Mutating a minibinder against a Pseudomonas polysaccharide lyase

The target is a polysaccharide lyase from Pseudomonas, or possibly one domain of it. The site lies mainly on beta strands, with neighbouring loops and short helices at its edge.

Target sequence: MTDIKDFEPDESELHATTGEMVGLAIPMRQGLALHFESTFLYRSAIHVYASMEGPEPAILSKVEFTLAEANLPSGTYTLPSDKIKNVLYAIWWRGDGASKTYYAKSGQFVLINRWSELYLAGNFKFETDAVDNTAYSVTINKFELRGDY

Starting binder, 91 residues: MSRNERLRARPLTKEDIEELYREALERVLEKYGVKLPEEEAKRGLEHLFFMFSPGTDLDDLYGLIEEIVRELLKLPRRYVRSVVEDMRAAD

Predicted complex (target, then binder):
């Protein structure tokens, strides 16, 4: 039986990916701004997932993007892009049987990529297609991720 | 043909995702003598379903499973990773 103290590792042993992603999703017609501040992060070489509980009355929300390659150069990309794919915002409203996913229709992505250090950072903003008569203007004013996968 | 080879050859289904998640979780619980209420196990699976997207391949899925199981059980990542790596390496 493992001693409970053996489960209290330092922070470097708790998380494969560290960092943050912070921003706001604003409904393009009417509604209140939806805060986004990641509490769960995972990255592979090219795919970045960030989620949080809420904001209420949502159960969960997520921001996600995929780089075309792990060493994609730092720079500014116009969305949609062949280079930064599947930029999206997803939200699961309490009481709904399924989540809704909103893909970027237009926007700008500022990438800082130091791929030999597994470091990604930057900011981005995008407007989404409508799903069920709702669309979002999503601004991630800061993201910064370090770590392996 | 191994399970992983079959899973790479076709799109992952919700059943595939749940099977891999449940297997990983069960192996970790048994290996380390940890208990988890079924309601918490289901919450982890719902989180995993929410995170999974069309662009998520099998390697991404194993990584997401590792992180979700580690968070649910509050275990060091190396304890969960050893189980997930055994599953990645299986036949």
């Amino acid at each position: 039986m493992t001693d409970i103290k053996d489960f209290e590792p330092d922070e470097s042993e708790l998380h494969a990916t560290t960092g943050e992603m912070v921003g706001l999703a604003i409904p393009m017609r009417q509604g209140l701004a939806l805060h986004f501040e990641s509490t769960f992060l995972y990255r592979s070489a090219i795919h970045v997932y960030a989620s949080m509980e809420g904001p209420e009355p949502a159960i969960l929300s997520k921001v996600e993007f995929t780089l075309a390659e792990a060493n994609l150069p730092s720079g500014t990309y116009t969305l949609p892009s062949d280079k930064i794919k599947n930029v999206l915002y997803a939200i699961w409203w309490r009481g709904d049987g399924a989540s809704k996913t909103y893909y970027a229709k237009s926007g700008q992505f500022v990438l800082i990529n130091r791929w030999s250090e597994l470091y990604l950072a930057g900011n981005f903003k995008f407007e989404t297609d409508a799903v069920d008569n709702t669309a979002y203007s999503v601004t991630i004013n800061k993201f910064e991720l370090r770590g392996d996968y | 043909m191994s399970r992983n080879e079959r899973l790479r050859a076709r799109p992952l289904t919700k059943e595939d995702i749940e099977e891999l998640y449940r297997e990983a979780l069960e192996r970790v619980l048994e290996k380390y003598g940890v208990k988890l209420p079924e309601e918490e196990a289901k919450r982890g699976l719902e989180h995993l379903f929410f995170m999974f997207s069309p662009g998520t391949d099998l390697d991404d899925l194993y990584g997401l499973i590792e992180e979700i199981v580690r968070e649910l059980l509050k275990l060091p990542r190396r304890y969960v990773r050893s189980v997930v790596e055994d599953m990645r390496a299986a036949d």

Every structure and binding outcome here comes from computation, with no measurement behind it. Each mutant is made from the running best, and its mutations are carried forward only if it does better.

The first mutant changes binder threonine 56 to serine. Predicted binding verdict: worsened. This loop residue hydrogen-bonds to target Tyr49 with either side chain. Elsewhere, binder Asp60 loses its bond to Tyr49 while settling against target His47, and binder Phe50 leaves target Ile91. These indirect losses may account for the decline.

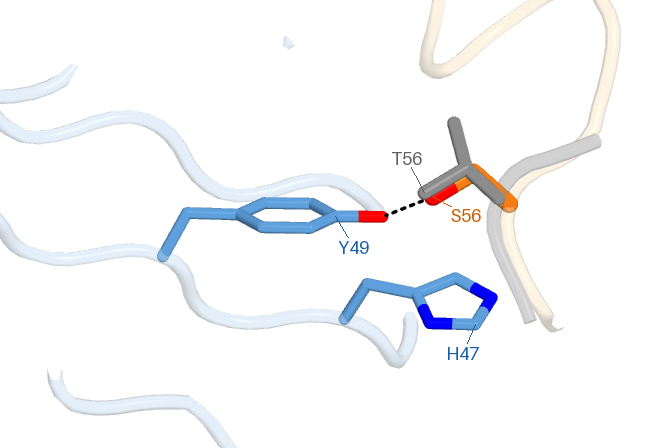
Threonine 56 to serine near target His47 and Tyr49, with the old side chain gray, the new one orange and target residues blue. Here and below, any dashes link polar atoms that lie close in one sampled model; the text goes by what most predictions agree on, which may be fewer bonds.

The phenylalanine 50 to lysine variant is dropped, with far worse predicted binding. No reliable bound arrangement emerges. In helix 3, the phenylalanine nestles among target Leu60, Ser61, Lys62, Ala90, Ile91, Trp92 and Ser99. Lysine would put a charge into this partly hydrophobic pocket, close to another lysine, which is probably costly.

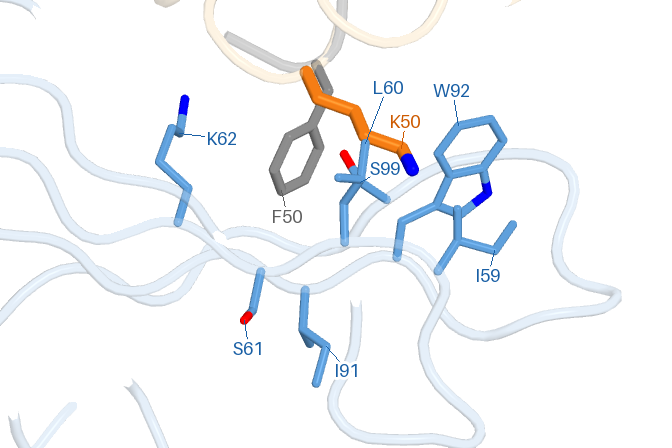
Phenylalanine 50 to lysine, overlaid on the earlier design's pose, with target Leu60, Lys62 and Trp92.

The mutant with phenylalanine 50 to tryptophan, arginine 70 to phenylalanine and arginine 78 to aspartate, modelled with the target, seems a weaker binder. Tryptophan keeps much of the pocket and adds a hydrogen bond to target Ser51, but binder His47 loses its own bond to that serine. Also gone are the bond from position 70 to the target Leu14 backbone and the salt bridge from position 78 to target Glu13. Any of these could contribute.

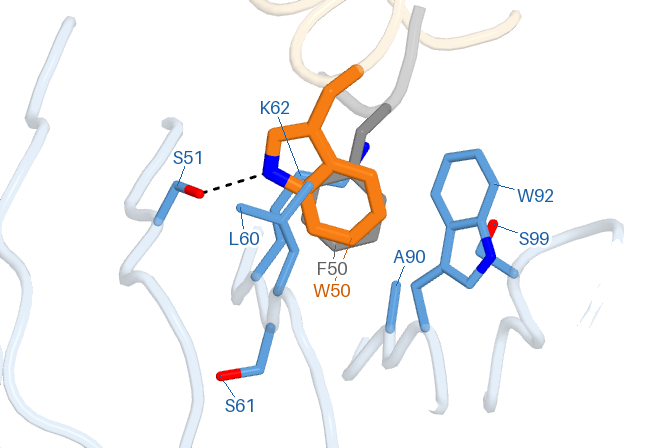
Phenylalanine 50 to tryptophan among target Ser51, Leu60, Lys62 and Trp92.

Combining glutamate 26 to arginine, leucine 29 to glutamate and threonine 56 to serine boosts predicted affinity, and this becomes the running best. Positions 26 and 29, in helix 2, make no lasting target contact before or after. Binder Ser56 keeps the bond to target Tyr49, and binder Asp60 comes to rest on target His47. Since the serine alone does worse, the helix 2 pair presumably helps, though the contacts do not show how.

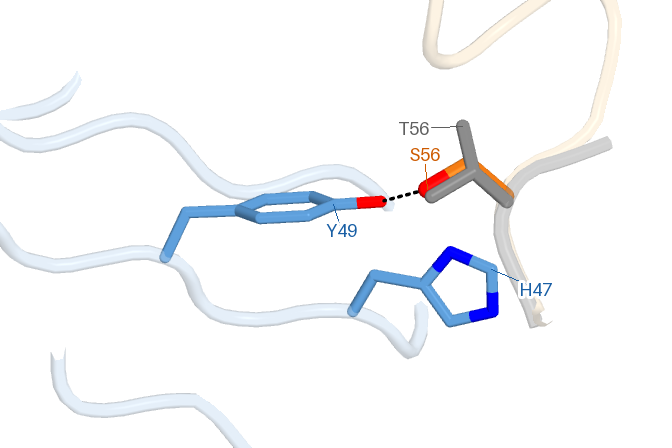
Threonine 56 to serine beside target His47 and Tyr49.

With aspartate 60 to glutamine, leucine 64 to valine and glutamate 67 to lysine in place, all in helix 4, the target is predicted to be engaged worse than by the running best. The glutamine still bonds to target His47 but trades Ser44 for Tyr49. The shorter valine no longer reaches target Phe40, and the lysine leaves target Tyr42 while bonding to the Leu41 backbone. Thinner coverage of these aromatic rings may outweigh the new contacts.

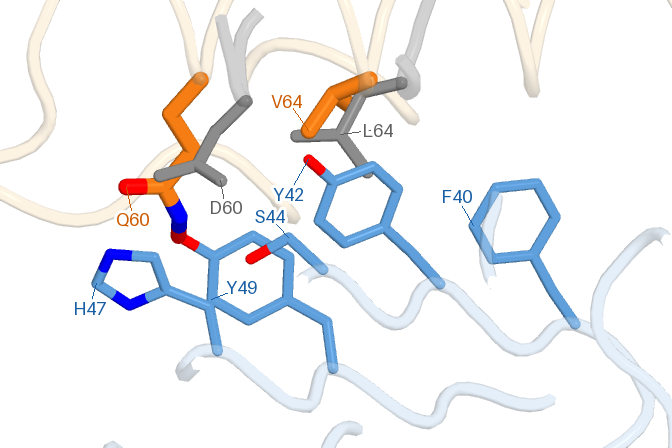
Aspartate 60 to glutamine and leucine 64 to valine, with target Phe40, Tyr42, Ser44, His47 and Tyr49.

Next come phenylalanine 50 to tyrosine, leucine 64 to tyrosine and arginine 78 to glutamine. Predicted binding verdict: greatly worsened. The complex cannot be placed with confidence. A hydroxyl may fit poorly in the pocket at position 50, or a ring at position 64 may crowd target Phe40, Tyr42 and Tyr49. The arginine only grazes the target in the running best, making it a less likely cause.

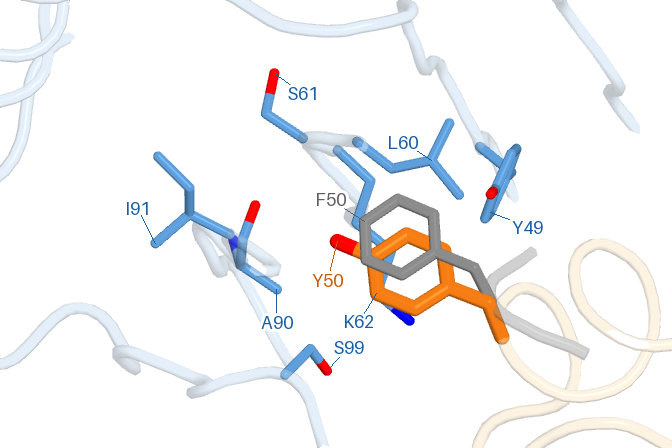
Phenylalanine 50 to tyrosine near target Tyr49, Leu60, Lys62 and Ile91.

The glycine 63 to aspartate variant is discarded, as it is expected to bind far worse. It yields no dependable docking. The glycine, in helix 4, only brushes target Tyr42, yet its lack of a side chain may be what lets the helix lie so close. Aspartate adds both bulk and charge there.

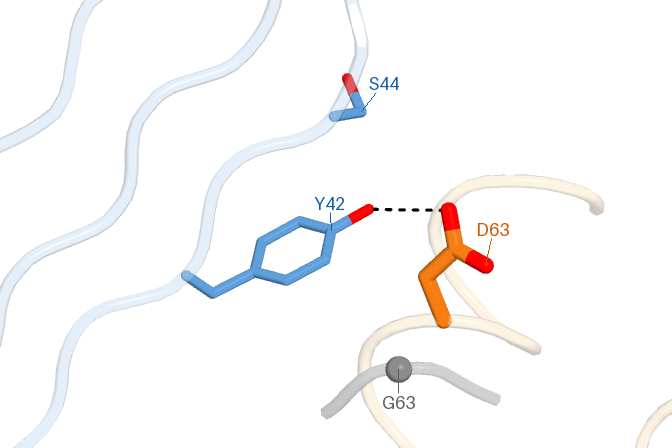
Glycine 63 to aspartate beside target Tyr42 and Ser44.

The mutant with phenylalanine 50 to threonine, glycine 55 to threonine and glycine 63 to valine looks a far weaker binder in the model. Its position on the target is unresolved. Threonine is probably too small and polar for the pocket, and branched side chains replace glycines that skim target His47 and Tyr42. The effects cannot be separated.

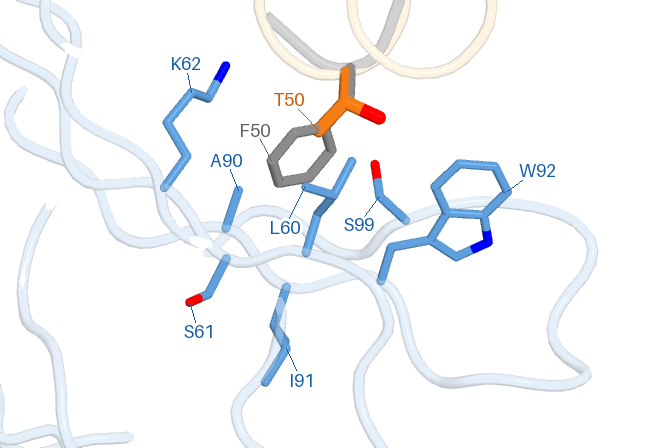
Phenylalanine 50 to threonine, superimposed on the earlier design's pose, with target Leu60, Lys62 and Trp92.

The glutamate 71 to lysine mutation raises computed affinity and joins the running best. The glutamate, in helix 4, hardly meets target Thr39 and Phe40. Lysine lays its long chain against Phe40 and hydrogen-bonds to the Thr39 backbone, plausibly because its amine can donate to a carbonyl as a carboxylate cannot. Binder Arg43 also gains a salt bridge to target Glu53, and binder Glu67 a bond to the target Leu41 backbone. In exchange, binder Met51 and Leu64 release target Lys62 and Phe40, respectively.

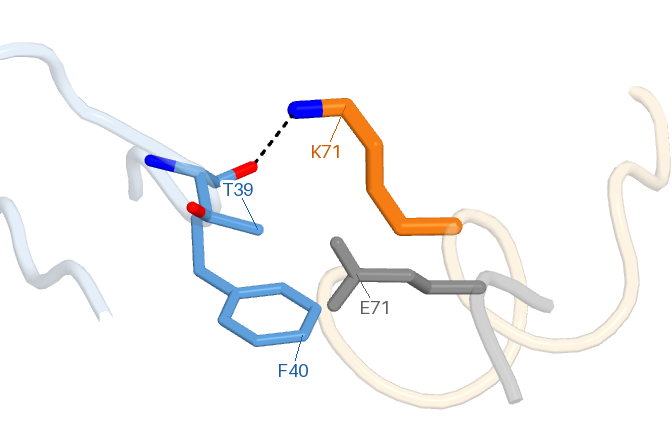
Glutamate 71 to lysine with target Thr39 and Phe40.

With glycine 33 to histidine, phenylalanine 50 to asparagine and lysine 71 to histidine, predicted engagement is far poorer than for the running best. No trustworthy complex forms. Position 33 is a loop residue with no regular target contact. The likelier causes are a small polar amide in the pocket and removal of the lysine that reaches target Thr39.

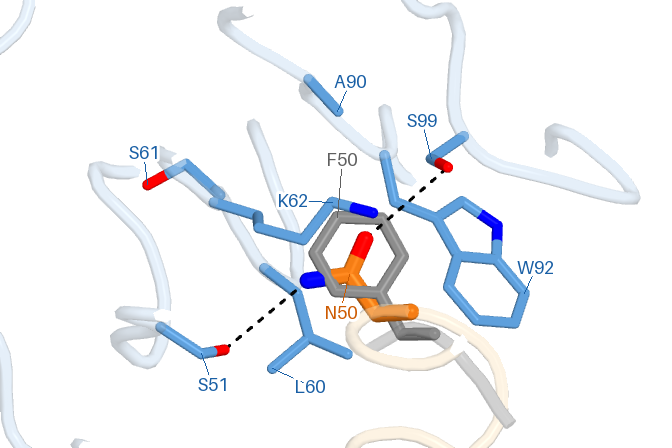
Phenylalanine 50 to asparagine among target Ser51, Leu60, Lys62 and Trp92.

Another mutant carries lysine 31 to proline, phenylalanine 50 to tryptophan and arginine 70 to phenylalanine. Predicted binding verdict: worsened. Proline touches target Met1 but may distort helix 2. Tryptophan fills the pocket and bonds to the target Ser61 backbone, while position 70 loses a faint contact with target Thr17 and binder Ser53 loses its bond to target Glu64. Both tryptophan mutants share the change at 70, so the larger ring cannot be blamed alone.

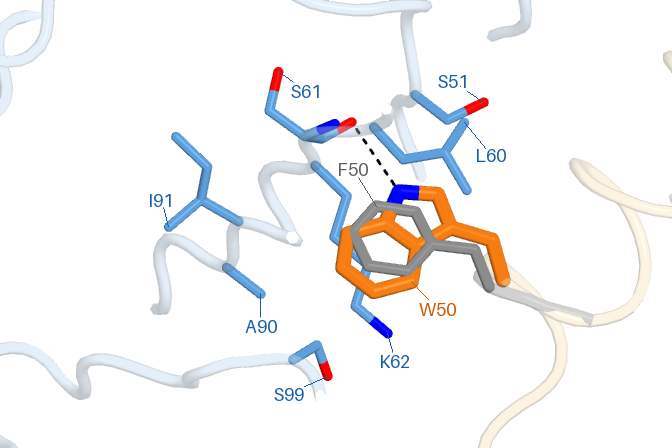
Phenylalanine 50 to tryptophan with target Leu60, Ser61, Lys62 and Ile91.

The variant with serine 56 to arginine, glutamate 67 to serine and isoleucine 68 to valine is set aside, with far worse modelled binding. The arginine keeps the bond to target Tyr49 and adds one to target His47, plus a salt bridge to target Glu64. However, position 67 stops covering target Phe40, although the valine still touches it. Binder Phe50, Met51 and Lys71 lose target Trp92, Tyr49 and Thr39, respectively. New polar contacts apparently fail to offset a looser fit.

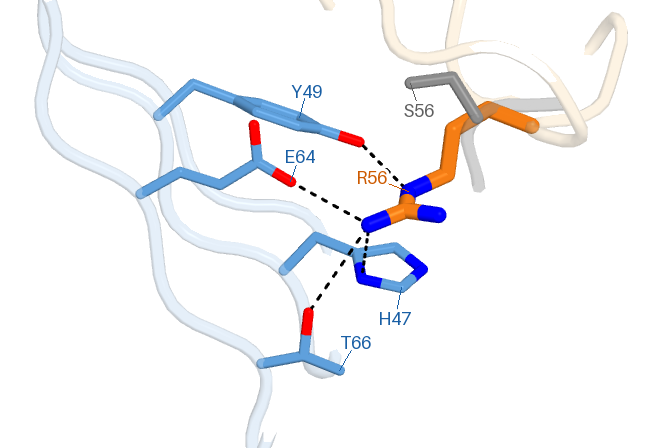
Serine 56 to arginine near target His47, Tyr49 and Glu64.

The mutant with phenylalanine 50 to leucine, leucine 72 to tyrosine and arginine 77 to phenylalanine, modelled in complex, seems about equal as a binder and is not adopted. Leucine holds target Leu60, Ser61 and Lys62 but not Ala90, Trp92 or Ser99. The tyrosine stays on target Phe40 and adds a bond to target Glu53, and position 77 shifts from target Thr17 to Leu14, His15 and Ala16. A smaller hydrophobic residue can thus serve at 50, perhaps with compensation from the other mutations.

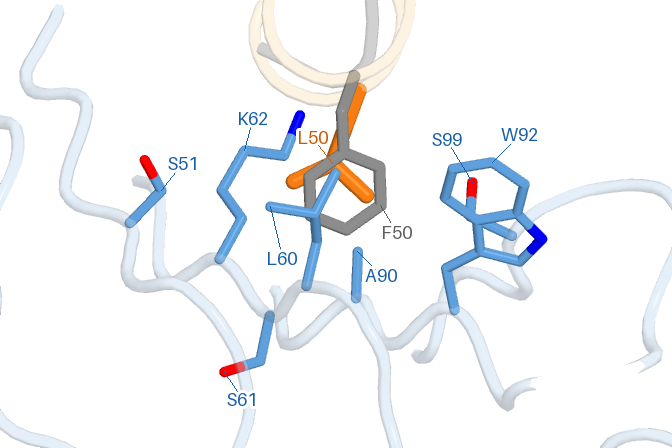
Phenylalanine 50 to leucine with target Leu60, Ser61, Lys62 and Trp92.

Together, arginine 27 to leucine, histidine 47 to arginine and isoleucine 68 to glutamate severely compromise predicted affinity. Position 27 stays clear of the target. The histidine, in helix 3, sits among target Phe40, Ser51, Met52, Glu53 and Leu60 and hydrogen-bonds to Ser51, whereas arginine retains only Leu60. The glutamate nearly loses target Phe40, a poor partner for a carboxylate. Either interface change could be responsible.

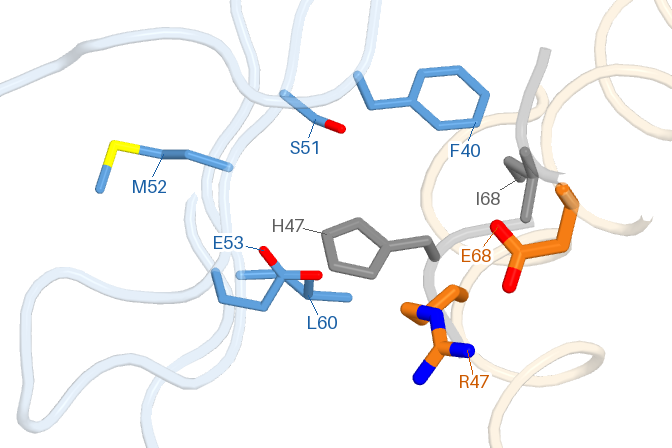
Histidine 47 to arginine and isoleucine 68 to glutamate, with target Phe40, Ser51, Glu53 and Leu60.

With glutamate 46 to phenylalanine, aspartate 59 to phenylalanine and tyrosine 79 to valine, the target is predicted to be engaged about as well as by the running best, which stands. The ring at 46 meets target Ile59, Leu60 and Trp92, and the one at 59 meets target Ser44 and Tyr149. Valine, in helix 5, still touches target Phe7 but gives up the bond to its backbone, along with Ile4 and Pro9. Gains and losses may cancel.

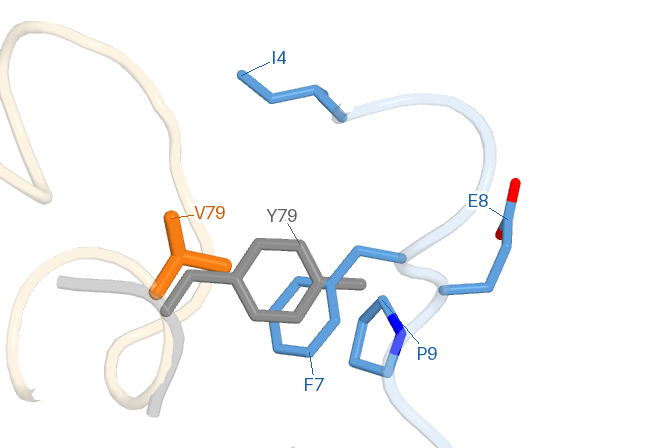
Tyrosine 79 to valine beside target Ile4, Phe7 and Pro9.

The next mutant has histidine 47 to leucine, phenylalanine 50 to glutamine and serine 56 to asparagine. Predicted binding verdict: much worsened. The model finds no convincing placement. Leucine cannot make the histidine's bond to target Ser51, glutamine makes the pocket residue polar, and asparagine alters a partner of target Tyr49. No single cause is isolated.

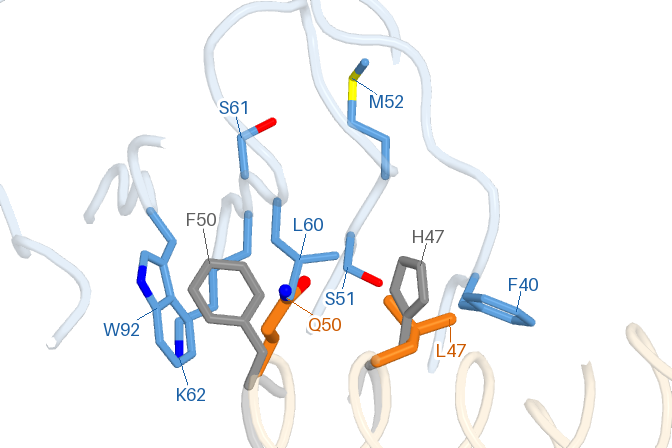
Phenylalanine 50 to glutamine and histidine 47 to leucine, laid over the earlier design's pose, with target Phe40, Ser51, Leu60 and Trp92.

The variant with arginine 43 to histidine, methionine 51 to tyrosine and glutamate 67 to leucine is rejected, with far weaker binding expected. Position 43 loses its salt bridge to target Glu53. The tyrosine leaves target Tyr49 and Ala50 and bonds to Ser51, while binder His47 loses both that serine bond and target Phe40, suggesting that the rigid ring displaces it. Leucine lies on target Phe40, Tyr42 and Tyr149 but forfeits the Leu41 backbone bond.

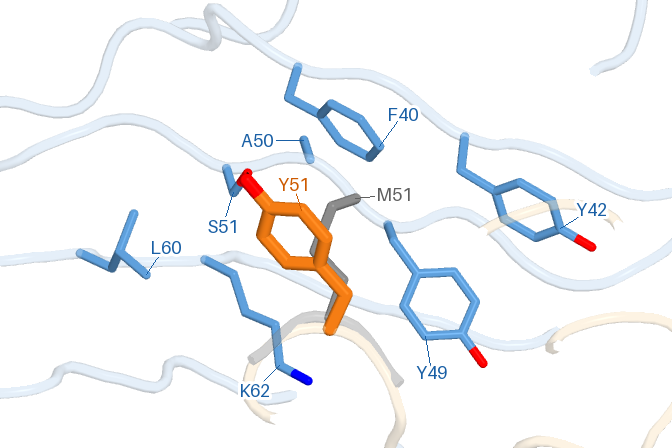
Methionine 51 to tyrosine among target Phe40, Tyr49, Ala50 and Ser51.

The histidine 47 to glutamine mutant appears a far weaker binder when modelled with the target. Glutamine only skims target Phe40, Ser51 and Leu60, and the hydrogen bond to Ser51 disappears. Binder Arg43 and Glu67 also lose target Glu53 and Leu41. Polarity alone seems insufficient, and the flat imidazole probably supplies both the shape and the bonding geometry.

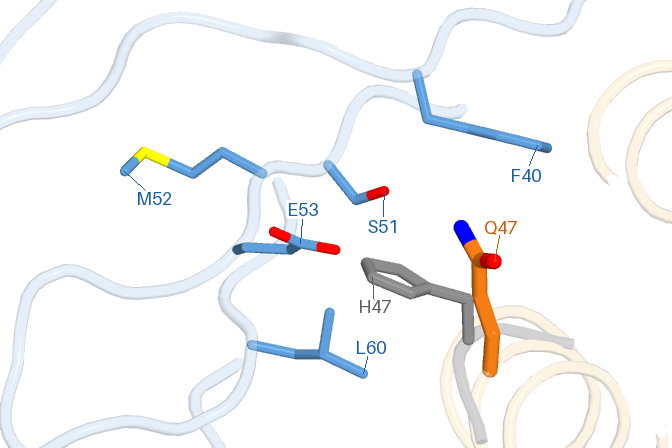
Histidine 47 to glutamine with target Phe40, Ser51, Met52, Glu53 and Leu60.

The best design overall carries glutamate 26 to arginine, leucine 29 to glutamate, threonine 56 to serine and glutamate 71 to lysine. It is predicted to bind far better than the start, and its interface is modelled with confidence.

Final binder: MSRNERLRARPLTKEDIEELYREALRRVEEKYGVKLPEEEAKRGLEHLFFMFSPGSDLDDLYGLIEEIVRKLLKLPRRYVRSVVEDMRAAD

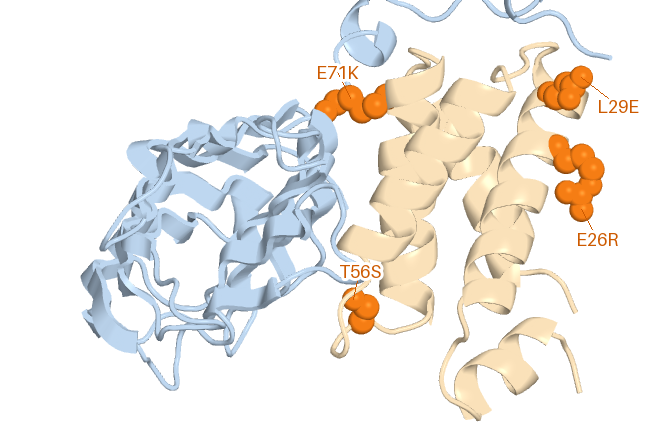
The final complex, with the target pale blue, the binder pale orange and side chains that differ from the start as orange spheres.

The predictions favor an interface built on binder helices 3 and 4. Position 47 wants histidine, bonded to target Ser51. Position 50 wants a hydrophobic side chain against target Leu60 and Lys62, with phenylalanine also reaching Trp92 and leucine tolerated in one combination. Position 63 is best left as glycine, and lysine at 71 suits target Thr39 and Phe40. Single mutations support these choices of histidine, phenylalanine, glycine and lysine.

Less directly, the predictions favor keeping binder Met51, Leu64, Glu67 and Ile68 over the aromatic patch of target Phe40, Tyr42 and Tyr49, with a small hydroxyl at 56 for Tyr49, Arg43 for target Glu53 and Tyr79 for target Phe7. They disfavor charged or polar side chains at 50, replacement of the histidine at 47, an added side chain at 63, and new polar contacts that come at the expense of close packing.